Designing a minibinder against a cupin domain protein

The target was the (S)-ureidoglycine aminohydrolase cupin domain-containing protein from Microbacteriaceae.

Target sequence: MTQHVAVTDVFERIADAGPLQAPLGTSTTGPTQTWLEEFTSDSEKGVHTGFWRCDPGVSEWDFAEIGEVIHVLRGRMTVTEQGGEPVALGPGDVASFPIGWKGTWEITETLEKFYVML

Starting binder: HINLSQEEIRELIRRIGEKFEKHYSKRRRKKLEKILEKDELTPEDLARAQRILGSYHVQRDPEFNILRELVEQ

Computed backbone of the complex, before any changes:
Amino acid sequence: MTQHVAVTDVFERIADAGPLQAPLGTSTTGPTQTWLEEFTSDSEKGVHTGFWRCDPGVSEWDFAEIGEVIHVLRGRMTVTEQGGEPVALGPGDVASFPIGWKGTWEITETLEKFYVML
Amino acid sequence: HINLSQEEIRELIRRIGEKFEKHYSKRRRKKLEKILEKDELTPEDLARAQRILGSYHVQRDPEFNILRELVEQ
Repeated sequence: MTQHVAVTDVFERIADAGPLQAPLGTSTTGPTQTWLEEFTSDSEKGVHTGFWRCDPGVSEWDFAEIGEVIHVLRGRMTVTEQGGEPVALGPGDVASFPIGWKGTWEITETLEKFYVML
Repeated sequence: HINLSQEEIRELIRRIGEKFEKHYSKRRRKKLEKILEKDELTPEDLARAQRILGSYHVQRDPEFNILRELVEQ
């Protein structure tokens, strides 16, 4: 059966998920509020999708065991892989954090995204 | 600081894995099992278990919070 949801409905109801903390990014600027609504999960293939909101802050991310593809729906962030150049992301942008990606996420305007963990 | 024995830590990790079983592929579960087979779990093993068990689904889980604290101490 087709699973579907309207993005605007998701972010109207999205639930408090507590502070940003491991195994997600580790905040370096203090507690940062997050919100989460999971969407699909395929344990056999190891693919999980959902929607996430996170308030401004700086955090360190380590995609050691699983990667992530994001579609930024609202807000602004800059991501910088260790040893690499910063990349600015805003509404409409897509980014990939493959297994092995380690670096910094700086959220400057409350970020809303669709994610695929794979 | 949380004071758990090696066996209590293994049991915690197993419970998290079972609670969220549908989120883990066979490959991730095998990696976790290899960690749990060690005679002594090191701080690095706990950090690896945290990464293997973790994703968005554990953000509010009380047992995973205990694992987080074990890794941070």

All structures and binding effects described here came from prediction rather than measurement.

Round 1. Let's talk about G to I at position 54. It hurt predicted binding relative to the parent, the best design so far and here the starting binder. This loop glycine had only grazed the target's P23, whereas isoleucine packed against P23 and L24. The added contact did not explain the loss.

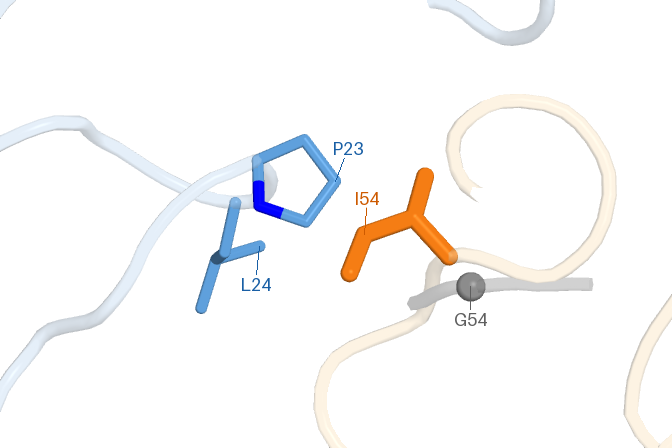
G to I at position 54 beside target P23 and L24, with the old side chain gray, the new one orange and target residues blue. These views use one predicted model apiece and draw its polar contacts as dashes; some don't hold up in repeat predictions, and the text doesn't count them.

Round 2. The predicted outcome of R to F at position 60 with R to Y at position 68 was a large loss. In the parent, loop residue R60 formed a salt bridge and a hydrogen bond with target D16, while R68 in helix 4 hydrogen-bonded to the backbone of target A22. The variant could not be placed reliably. Aromatic rings probably replaced these long, flexible donors poorly.

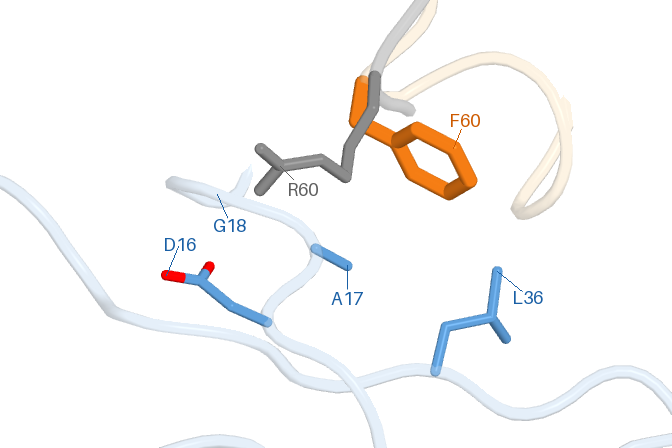
R to F at position 60, with target D16, A17, G18 and L36.

Round 3. The sequence containing G to I at position 54 and N to S at position 65 was predicted to bind more loosely. I54 again lay against target P23 and L24, while position 65 in helix 4 lost its faint contact with target Q21. The serine did not rescue the isoleucine.

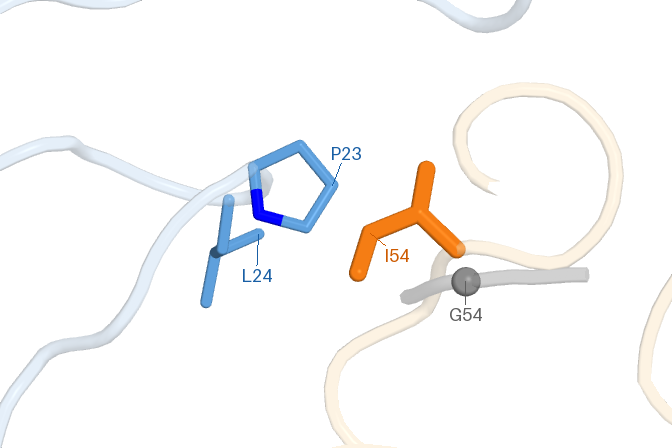
G to I at position 54, near target P23 and L24.

Round 4. Consider S to V at position 55 with F to V at position 64. The pair hurt modelled binding. Loop position 55 stayed marginal to the interface, but F64 in helix 4 had rested on target P23, which valine scarcely reached. Aromatic rings stack well on proline, so lost packing may have contributed.

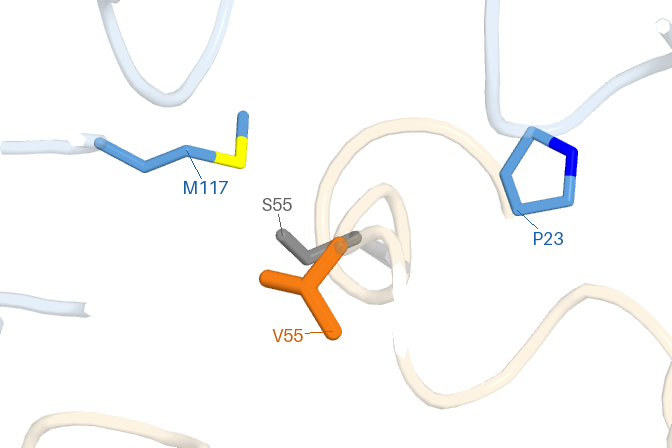
S to V at position 55, with target P23 and M117.

Round 5. For Y to L at position 56 with V to P at position 58, the computed outcome was a large loss. Binder loop residue Y56 had nestled among target L24, L36, W52, Y115 and M117, hydrogen-bonding to E68 and K113, while binder V58 touched target P23. No dependable complex emerged. Leucine lacks both the ring and the hydroxyl, though proline could also have distorted the loop.

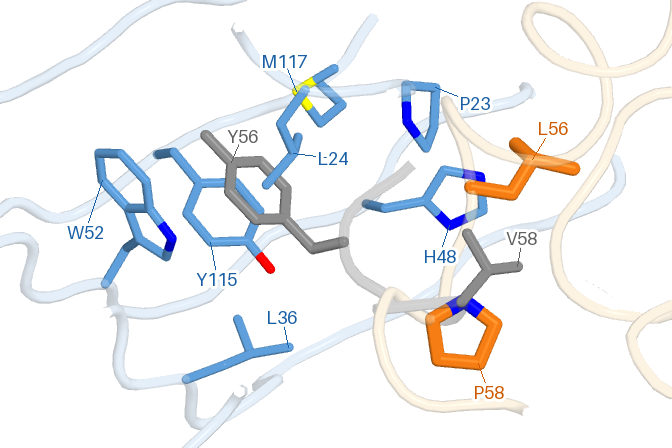
Y to L at position 56 and V to P at position 58, overlaid on the parent's pose near target P23, L24, L36 and W52.

Round 6. The sequence containing I to Y at position 52 and Y to E at position 56 was expected to bind far more loosely. I52 in helix 3 had leaned on target E65, and the variant's placement was uncertain. Glutamate probably suited the Y56 pocket poorly, bringing negative charge toward hydrophobic side chains and target E68.

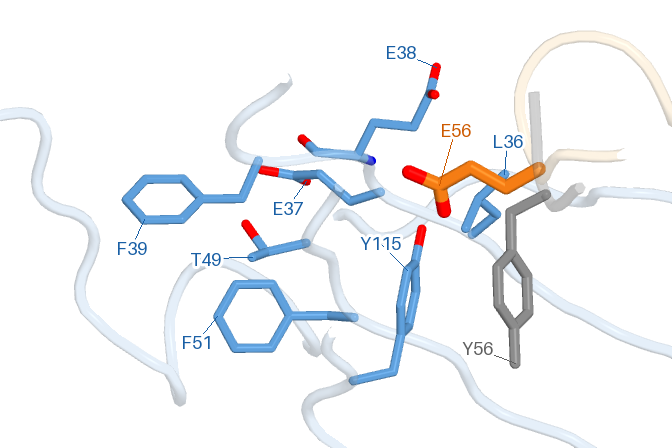
Y to E at position 56, overlaid on the parent's pose near target L36, E38 and Y115.

Round 7. Let's talk about Y to S at position 56 with F to Y at position 64. They greatly hurt predicted binding. Again no reliable pose was found. Serine kept a hydroxyl but was presumably too short to fill the pocket or reach target E68 and K113. Every replacement of Y56 had fared badly, although each came with a second substitution.

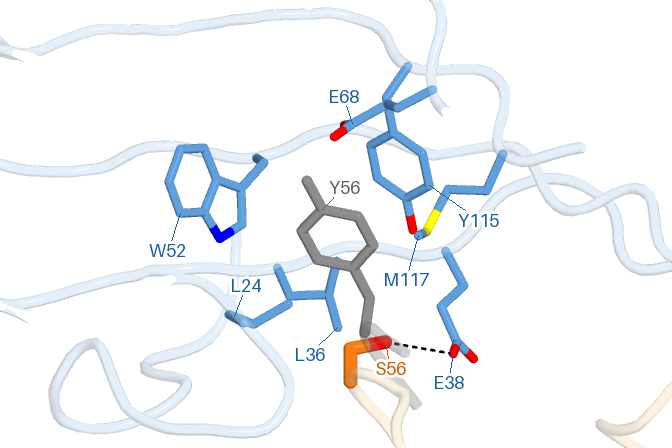
Y to S at position 56, with target L24, L36, W52, E68 and Y115.

Round 8. The predicted outcome of R to K at position 60 was essentially no change, and the parent was retained. Lysine lost the salt bridge to target D16 but kept the hydrogen bond to its backbone and the packing on A17. The salt bridge therefore seemed dispensable.

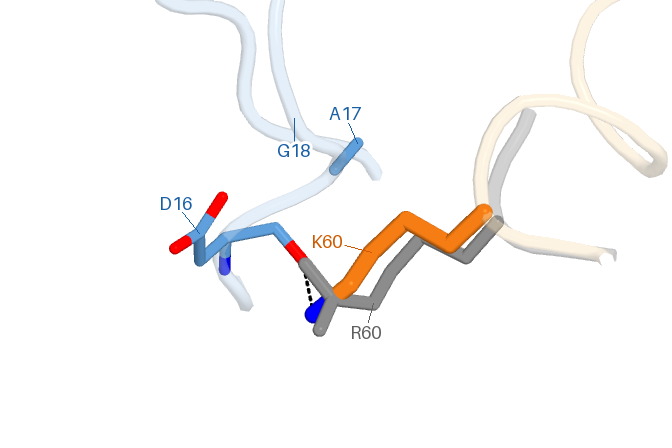
R to K at position 60, with target D16, A17 and G18.

Round 9. The sequence containing K to N at position 31 and R to K at position 68 bound more loosely in the prediction. In helix 2, neutral asparagine gave up lysine's salt bridge to target E65. K68 hydrogen-bonded to target Q21 instead of the A22 backbone. Either change could have been costly.

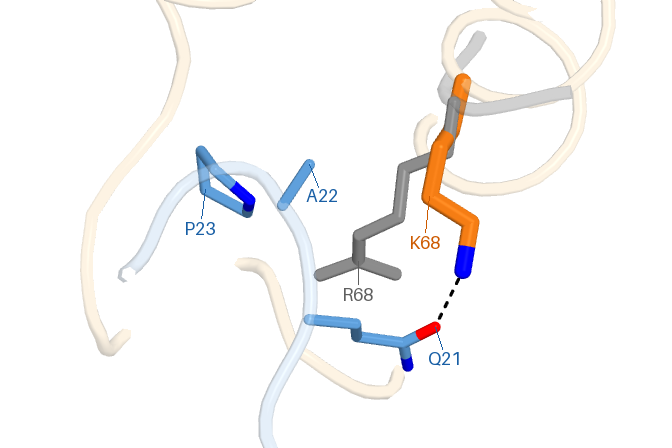
R to K at position 68, with target Q21, A22 and P23.

Round 10. Consider Q to N at position 59. It helped predicted binding, and the variant became the parent. Glutamine in this binder loop had simply packed on target L24. Asparagine hydrogen-bonded to the backbone of target A17 and P19, and its own backbone bonded to Q21. Being one carbon shorter apparently positioned the amide to meet the target's loop.

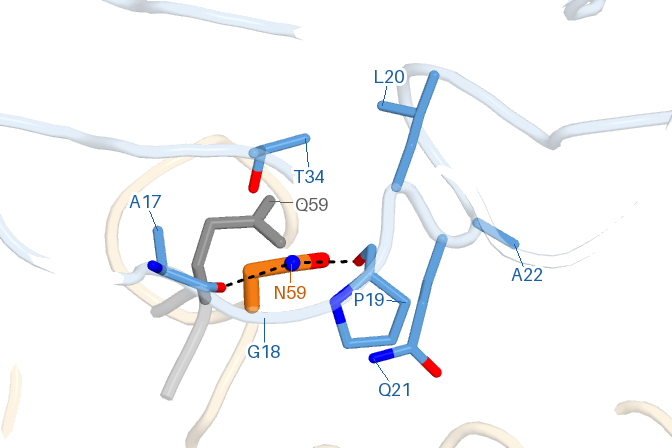
Q to N at position 59, with target A17, P19 and Q21.

Round 11. The modelled outcome of E to P at position 21 with R to K at position 68 was a loss. Binder position 21 only brushed target S43 before and after, but proline may have strained helix 1, where neighbouring K22 lost a backbone hydrogen bond to target S41. K68 again missed the target's A22 backbone, suggesting without isolating a preference for arginine.

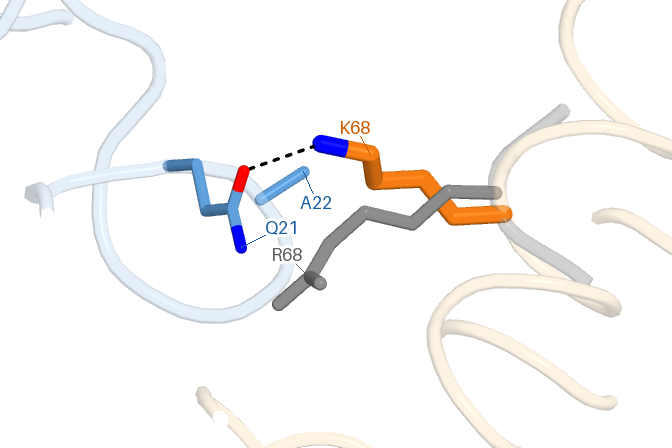
R to K at position 68, beside target Q21 and A22.

Round 12. The sequence containing H to Y at position 23 and H to P at position 57 was predicted to bind far more tightly, and became the parent. In helix 1, Y23 kept the hydrogen bond to target E38 and added packing on S41 and H48. Loop residue H57 had made little contact, whereas proline fitted against target L36, E38 and H48. Binder S55 also gained a hydrogen bond to H48. Fuller packing and a stiffer loop were plausible causes, but the two substitutions were not tested separately.

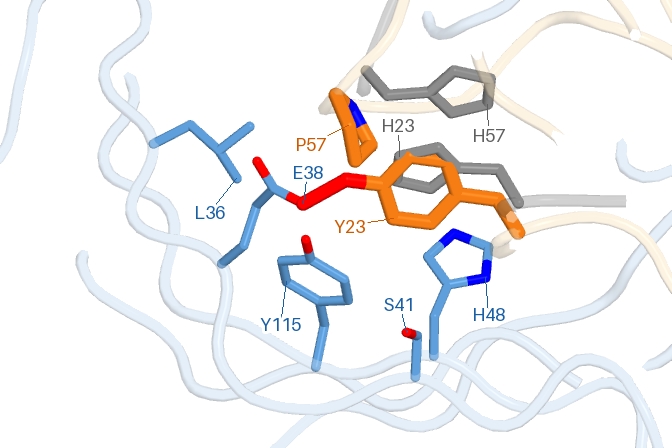
H to Y at position 23 and H to P at position 57, with target L36, E38, S41 and H48.

Round 13. Let's talk about S to L at position 25. It badly hurt computed binding. This loop serine had sat lightly beside target S43 and G46, and leucine packed on G46. The contacts did not account for so large a loss, though a bulky hydrophobic group may have suited this polar target loop poorly.

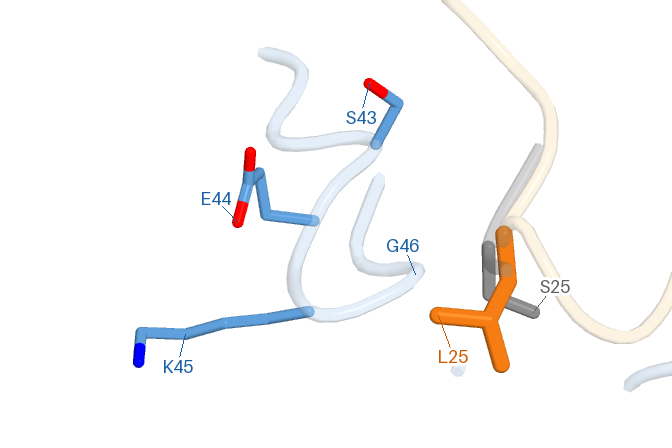
S to L at position 25, beside target S43 to G46.

Round 14. The predicted outcome of G to Y at position 54 with E to D at position 63 was an improvement, and both were carried forward. Y54 covered target P23 and L24, and binder R51 also settled on P23. Position 63 in helix 4 had no lasting target contact either way, making tyrosine the likelier contributor. Isoleucine had reached the same residues in an earlier parent without benefit, so the flat ring may have mattered.

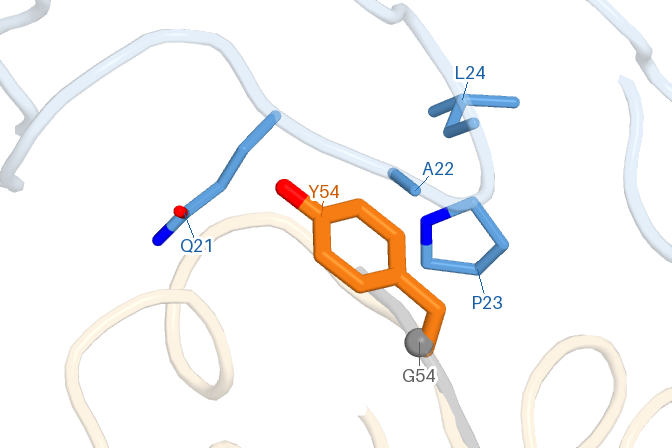
G to Y at position 54, with target P23 and L24.

Round 15. The sequence containing Q to L at position 50 and Y to S at position 54 was expected to bind more loosely. Position 50 in helix 3 still packed on target P23, but S54 no longer reached L24. Binder N59 also lost its bonds to target A17 and P19, hinting that the ring had supported the surrounding loop.

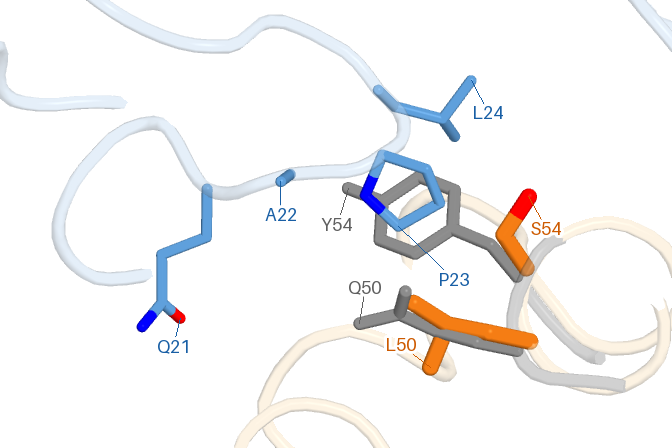
Q to L at position 50 and Y to S at position 54, with target Q21 to L24.

Round 16. Consider Y to I at position 54 with N to Q at position 59. Together they greatly hurt predicted binding. I54 still contacted target P23 and L24, but Q59 lost the hydrogen bonds to A17, P19 and Q21. This agreed with round 10, although the isoleucine may have shared the cost.

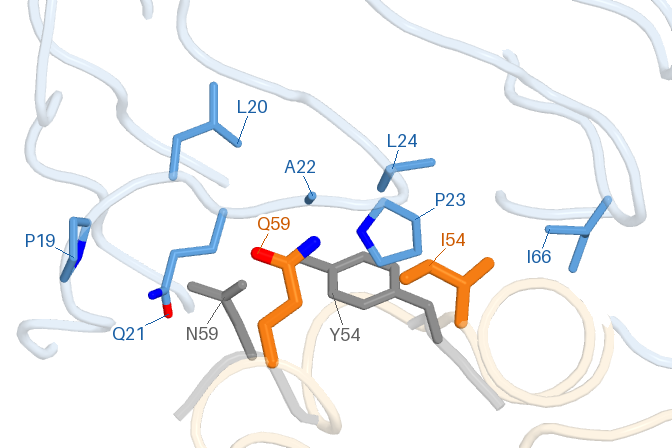
Y to I at position 54 and N to Q at position 59, with target P19, Q21, P23 and L24.

The best design came from round 14 and carried Y23, Y54, P57, N59 and D63. Its modelled interface was confident, and its predicted binding was far better than that of the starting binder.

Final binder: HINLSQEEIRELIRRIGEKFEKYYSKRRRKKLEKILEKDELTPEDLARAQRILYSYPVNRDPDFNILRELVEQ

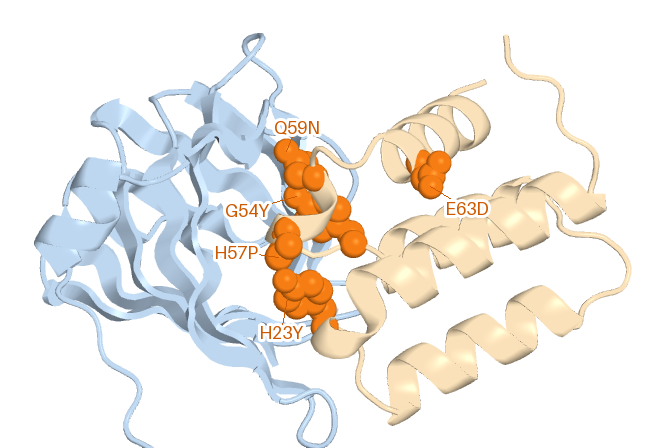
The final complex, with the target pale blue, the binder pale orange and side chains differing from the start as orange spheres.

The predictions favored an interface centred on binder Y56, its ring in the target's hydrophobic pocket and its hydroxyl meeting E68 and K113. Around it, they favored Y23 and P57 together against the target's L36, E38 and H48 patch, and aromatic rings at binder positions 54 and 64 against target P23. The target's backbone from D16 to A22 appeared to want well-placed hydrogen-bond donors: asparagine at binder position 59, arginine or lysine at 60, and probably arginine at 68. Binder K31 supplied a positive partner for target E65.

The predictions argued against leucine at position 25, isoleucine at 54 and glutamine at 59. With less certainty, since the substitutions came in pairs, they also disfavored replacing Y56, shrinking Y54 or F64, putting proline at 21, or placing aromatics at 60 and 68. Added hydrophobic contact alone did not ensure better predicted binding.